Fitting a nanobody to a BolA family protein

A tyrosine in the target's last helix offers a broad aromatic ring to a binder, amid small hydrophobic side chains and acidic neighbors. The target is a BolA family transcriptional regulator from Haloferacales, and the binder is a nanobody. All structures and binding effects here are computed, and none has been measured.

Target sequence: MDVSEIESLIEDGIEDAEATVSRPRSYDKNYEDSHFAAVVVSPAFDGKSLVQQHQLVYDSLGEKMTNEVHALEIKTYTPEEYAELEE

Starting nanobody: QVQLVESGGGLVQAGGSLRLSCGASGTISDLFFMGWYRQASGKQRELVASIFRNGRTKYADSVKGRFTISRDNAKNTVYLQMNSLKPEDTAVYYCKAIFIEGFDERPYWGQGTQVTVSS

The predicted pose of the binder on its target:
């Protein structure tokens, strides 16, 4: 399963979402193909706890979450939260 | 690495127009978010307009209908078209861009451009 397929599932499953999916850098290449990371921005996250927001992402993957995606790191933001990011 | 350069600020009479530009080094395909912010003397910086990679936009209530944010991927540039300017729009305008590299968000600020609207 490639990153664009995961992005599409997330964007189809969460209202007005934009997802950026990647394979995070790993020291163990034996596990790289099944470890993913997602940054998801959506107004649907407004008023939800972090756990609820992440659950929407997991729900959007359905059965693929355990069958094809073995690890998924998640960052979720509303558009307003994203606009205020500083580092 | 990444630099943002604002241009297009200046002095204009009330009712006039200006177009601000923010050019980014690097490929614009990596540009996930761009926002224009402004800070008037003695006030907190506020979001004026924002645009995401997917085209989603948002405007401060005070500028709705007068300002338009847009992006030109071919030129790695985002714009703020400012029409029907009022003295209350006087501020330093800053471009902010956020790139996503893998799982990391990388925010950058421009140096700012002064916009002065005379009555």
């Amino acid at each position: 399963m490639d990153v664009s397929e995961i992005e599409s599932l997330i964007e189809d499953g969460i209202e007005d979402a934009e997802a950026t999916v990647s394979r995070p850098r790993s020291y163990d290449k034996n596990y790289e193909d099944s470890h993913f990371a997602a940054v998801v921005v959506s107004p649907a996250f407004d008023g939800k706890s972090l756990v609820q927001q992440h659950q929407l992402v997991y729900d959007s993957l359905g059965e693929k979450m355990t069958n094809e995606v073995h690890a998924l790191e998640i960052k979720t933001y509303t558009p307003e939260e994203y606009a205020e990011l500083e580092e | 690495q990444v630099q943002l350069v604002e241009s297009g600020g200046g002095l204009v009479q009330a009712g006039g127009s200006l177009r601000l530009s923010c050019g980014a080094s690097g490929t614009i395909s990596d540009l996930f978010f761009m926002g224009w912010y402004r800070q008037a003397s003695g006030k907190q910086r506020e979001l004026v307009a924002s645009i995401f990679r997917n085209g989603r936009t948002k405007y401060a209530d005070s500028v709705k209908g007068r300002f338009t944010i847009s992006r030109d991927n071919a030129k790695n540039t985002v714009y703020l078209q400012m029409n029907s300017l009022k003295p209350e729009d006087t501020a330093v305008y800053y471009c902010k861009a956020i790139f996503i590299e893998g799982f990391d968000e990388r925010p950058y600020w421009g140096q700012g451009t002064q916009v002065t609207v005379s009555s």

That tyrosine is target Y82. Numbering runs sequentially along each chain, without an antibody scheme. Every swap is made in the binder, on the best design so far, called the baseline.

What happens with R56->W in CDR2 plus I98->W and F103->T in CDR3?

Result: This is a far poorer predicted binder, with no reliable placement on the target. In the baseline, binder R56 pairs with target D16, I98 touches target Y82 and L85, and F103 covers the target strands at A37 to V39 and E73 to K75. No single swap can be blamed.

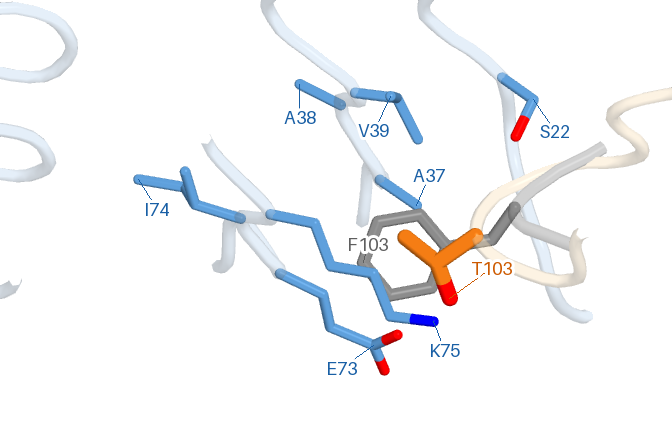
F103->T is shown near target V39 and K75, with the old side chain gray, the new one orange and target residues blue. Dashes in these pictures mark polar contacts in a single prediction; only those that persist from model to model count as bonds in the text.

How does K96->F in CDR3 fare alone?

Result: It makes a far poorer predicted binder. The lysine hydrogen-bonds to the backbone of target A83 and L85 and pairs with target E86. Phenylalanine can do neither, which probably matters, though its own position is uncertain.

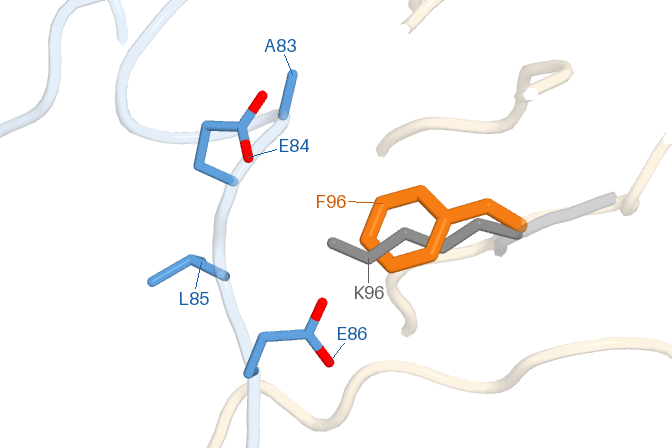
K96->F is overlaid on the baseline pose beside target A83 to E86.

What about N54->Y and K58->N in CDR2, with F103->V and E105->F in CDR3?

Result: The design is a much poorer predicted binder and has no dependable pose. It gives up the charges that pair binder K58 with target E80 and binder E105 with target K75, but their share in the loss is unknown.

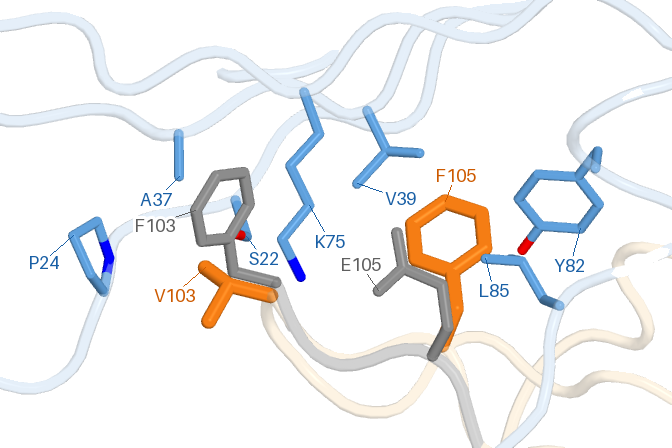
F103->V and E105->F are overlaid on the baseline pose near target V39, K75 and Y82.

Suppose F33->L in CDR1 joins F52->Y and R56->K in CDR2, along with I98->R?

Result: A far poorer predicted binder emerges, its contacts unresolved. Binder F33, F52 and I98 all lie against target Y82 in the baseline, so reshaping that hydrophobic cluster and adding a charge may disrupt it.

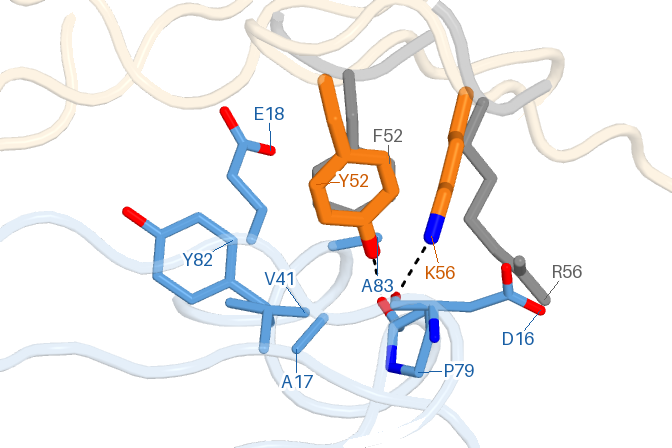
F52->Y and R56->K appear with target D16, V41, P79 and Y82.

What follows from F52->Q, R53->K, K96->R and F103->L?

Result: This too is a far poorer predicted binder, without a trustworthy pose. Binder F52 loses the ring that meets target V41, P79 and Y82. Positions 53 and 96 stay positive, but equal charge does not guarantee equal hydrogen-bond geometry.

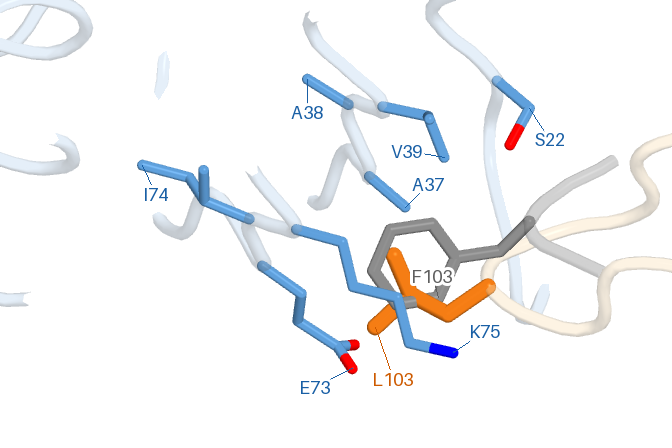
F103->L is drawn against target A37 to V39 and E73 to K75.

How do the leucines F33->L, F52->L, G102->L and F103->L do together?

Result: They yield a much poorer predicted binder that cannot be placed reliably. Rings beside target Y82 disappear, and binder G102, which only grazes target S22, gains bulk. Either change could contribute.

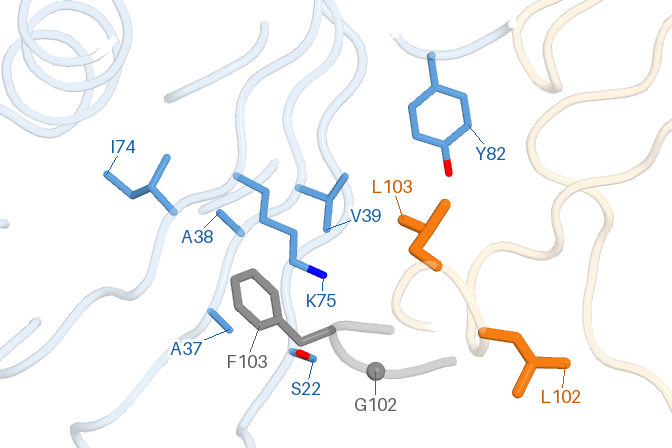
G102->L and F103->L are overlaid on the baseline pose near target S22, V39 and K75.

And R53->Q, R56->Y, I98->A and F103->L?

Result: The design is a poorer predicted binder. Binder Q53 and Y56 still touch target E18 and D16, respectively, but without salt bridges, and A98 hardly reaches target Y82. Binder K96 loses its bonds to target A83, L85 and E86. Binder L103 lets go of target V39 yet keeps the other strand contacts, suggesting that the cost lies mainly elsewhere.

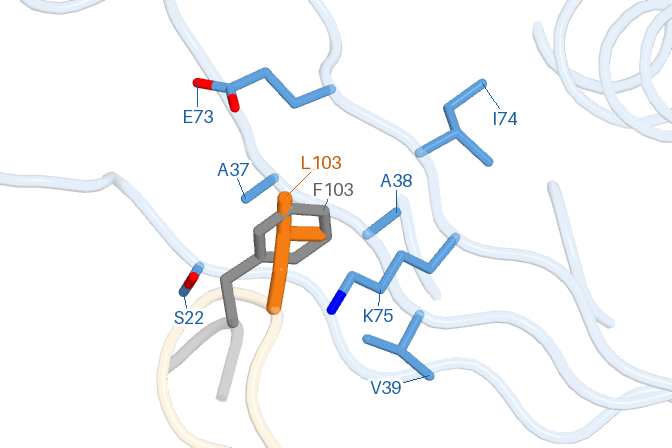
F103->L appears beside target A37, V39 and K75.

What does N54->G do by itself?

Result: It gives an about equally good predicted binder. Glycine keeps the backbone hydrogen bond to target E18, so the side chain seems dispensable. Binder R53 moves its salt bridge from target E18 to E7. The baseline stays.

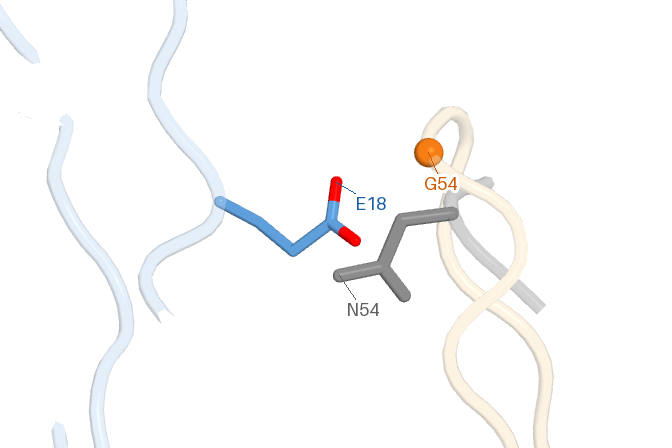
N54->G is shown with target E18.

What if the swap is N54->S?

Result: The predicted binder is again comparable to the baseline. Serine hydrogen-bonds to target E18, while binder R53 trades its E18 contacts for the backbone of target A19. The swap is not kept.

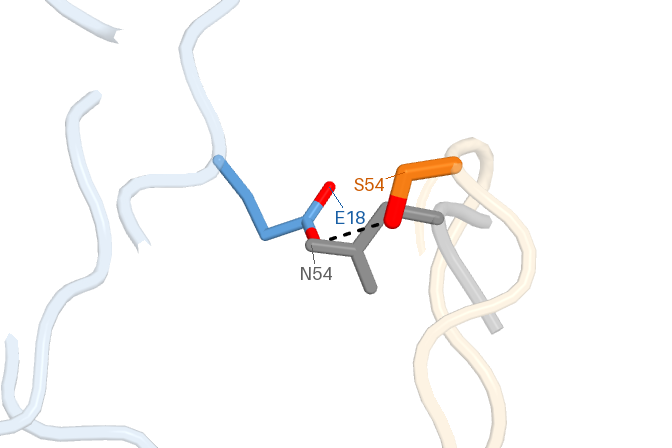
N54->S is shown with target E18.

Where do F32->R in CDR1, F52->V, I98->T and F103->M lead?

Result: They lead to a far poorer predicted binder with no settled pose. Binder F32 and F52 ordinarily cover target V41 and Y82, and I98 also meets that tyrosine. Charged or smaller replacements plausibly cover this patch less well.

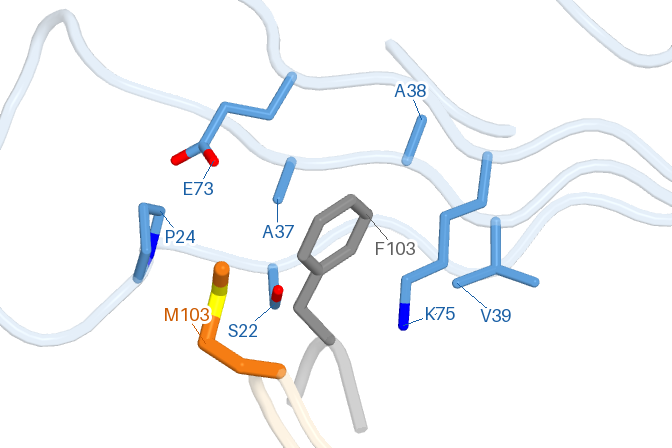
F103->M is overlaid on the baseline pose near target A37, V39 and K75.

What comes of P107->V in CDR3?

Result: This is a better predicted binder and becomes the baseline. Valine keeps proline's contacts with target E86 and E87 and adds target L85. The new hydrophobic contact is a likely reason, though a freer backbone may also help.

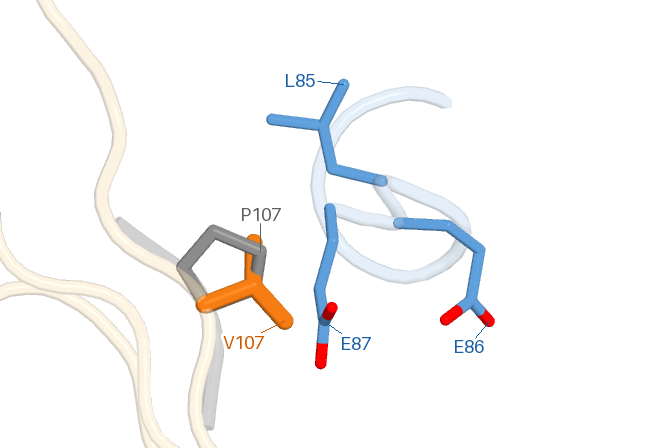
P107->V appears beside target L85, E86 and E87.

With binder V107 in place, what do F32->Y, F33->K and R53->S do?

Result: They produce a far poorer predicted binder, whose placement is uncertain. A charge replaces the ring against target Y82 and A83, and serine is probably too short to reproduce binder R53's bonds to target E18 and T20.

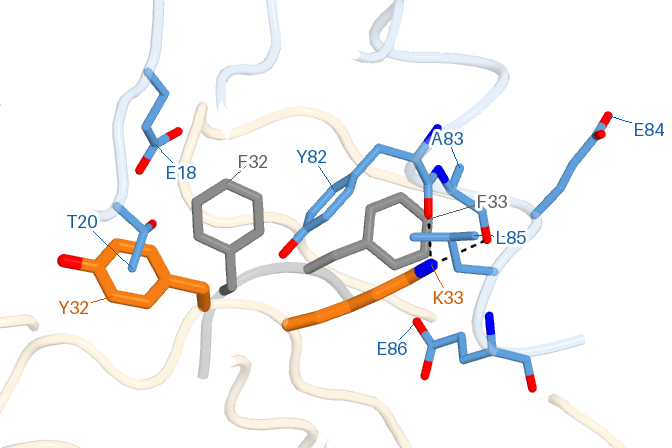
F32->Y and F33->K are drawn with target E18, T20, Y82 and A83.

How about F32->W, R53->T, R56->A and F103->H?

Result: The combination is a much poorer predicted binder, lacking a credible pose. It removes the arginines that pair with target E18 and D16 while altering hydrophobic contacts, and these effects cannot be separated.

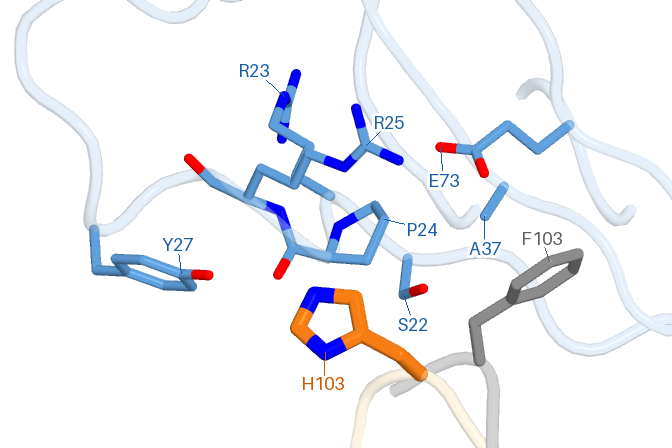
F103->H is overlaid on the baseline pose near target S22, P24, A37 and E73.

What do G102->D, E105->D and V107->I bring to CDR3?

Result: The design is a similarly good predicted binder, and the baseline stays. Binder D102 reaches target P24, D105 adds a hydrogen bond to target Y82, and I107 keeps valine's contacts. Binder K96 and W109 lose their bonds to target E86, perhaps offsetting those gains.

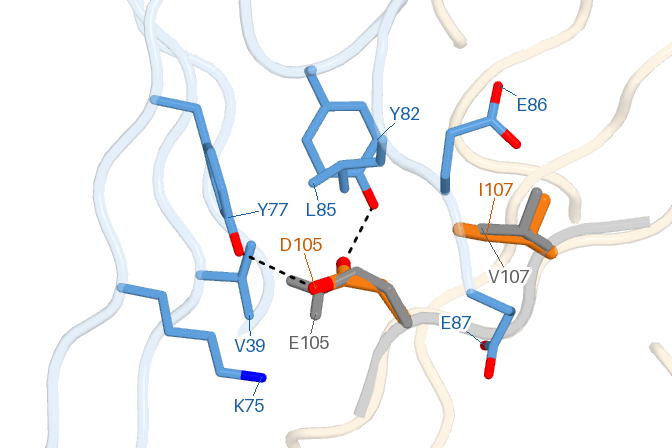
E105->D and V107->I appear with target K75, Y77, Y82 and L85.

What happens when F32->I, N54->G and E105->N come together?

Result: A better predicted binder emerges, and all three swaps enter the baseline. Binder N105 hydrogen-bonds to target Y82 as well as Y77, while binder D104 takes over the salt bridge to target K75. Binder I32 retains only target Y82, and G54 still bonds to target E18. Since N54->G alone changes little, the new polar network is a plausible but unisolated cause.

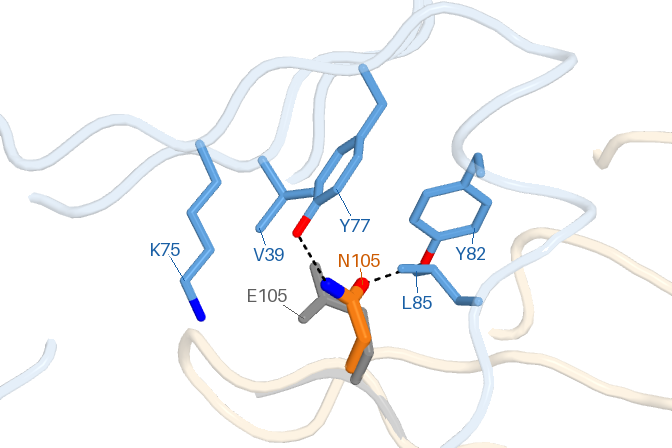
E105->N is shown among target K75, Y77, Y82 and L85.

From there, what about I32->F, R56->N, I100->V and F103->L?

Result: This design is a better predicted binder and takes over as the baseline. Restored binder F32 spreads across target E18, A19, T20, V41 and Y82. Binder N56 replaces a salt bridge to target D16 with hydrogen bonds to that residue's backbone and to target E18. Binder R53 and K58 gain salt bridges to target E7 and E80. In CDR3, V100 still meets target T20 and V39, and L103 keeps most strand contacts. The credit belongs to the group.

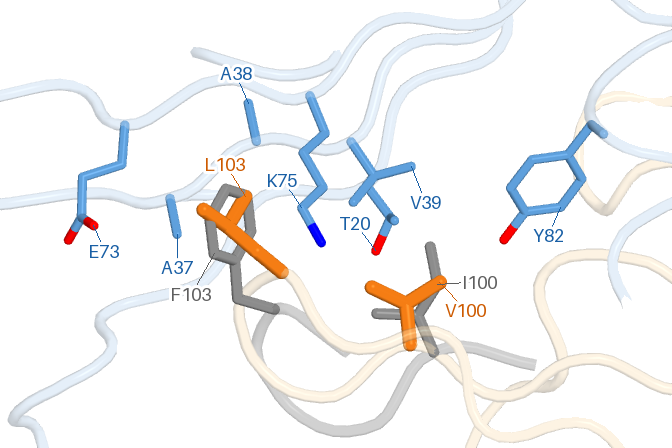
I100->V and F103->L are drawn with target T20, A37, V39 and K75.

What do F32->W, G54->R, K96->G and V100->M do?

Result: They make a far poorer predicted binder with no reliable pose. Glycine cannot supply binder K96's hydrogen bonds to target A83 and L85, and the larger side chains may crowd the target around E18, T20 and V39.

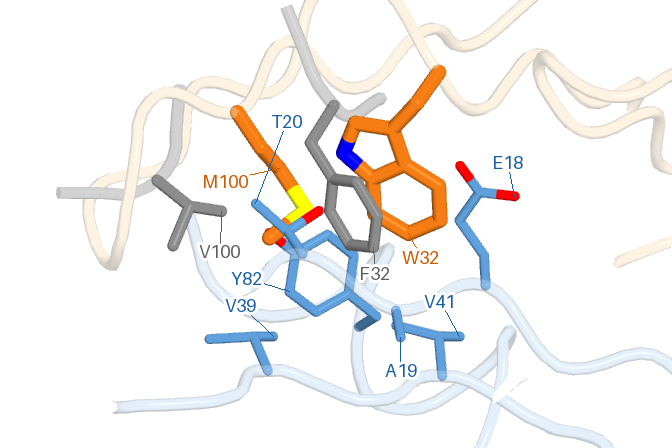
F32->W and V100->M appear beside target E18, T20, V39 and Y82.

The best design overall carries N54->G, R56->N, I100->V, F103->L, E105->N and P107->V. It is a far better predicted binder than the start, with a confidently modelled interface.

Final nanobody: QVQLVESGGGLVQAGGSLRLSCGASGTISDLFFMGWYRQASGKQRELVASIFRGGNTKYADSVKGRFTISRDNAKNTVYLQMNSLKPEDTAVYYCKAIFVEGLDNRVYWGQGTQVTVSS

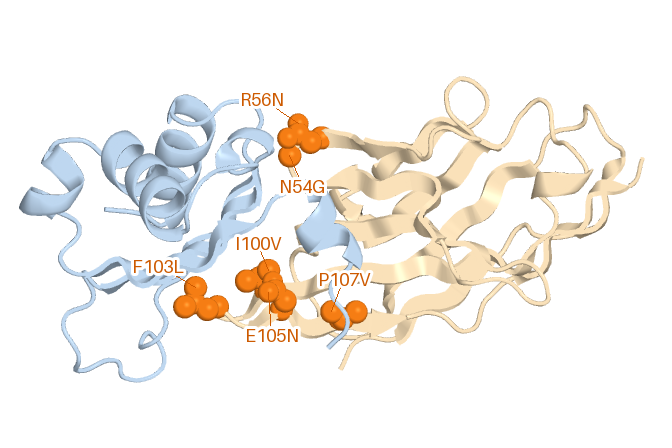
The whole final complex shows the target in pale blue and the binder in pale orange, with side chains that differ from the start as orange spheres.

So what does this target want? The predictions favor hydrophobic cover for target Y82 from binder F32, F33, F52 and I98. They also favor valine at binder position 107 against target L85, the only gain traced to a single swap. Along the target strands, they accept valine or isoleucine at binder position 100 and leucine or phenylalanine at 103.

Among polar contacts, the predictions favor keeping binder K96, whose bonds to the target backbone seem to matter more than its salt bridge, which the best design lacks. That design places binder N105 between target Y77 and Y82, G54 and N56 beside target E18, and positive R53 and K58 opposite target E7 and E80.

The clearest swap to avoid is K96->F. The predictions also disfavor designs that put charge into the cluster around target Y82, use tryptophan at binder position 32, or replace binder F33, F52, R53 or I98, although that evidence comes entirely from combined swaps.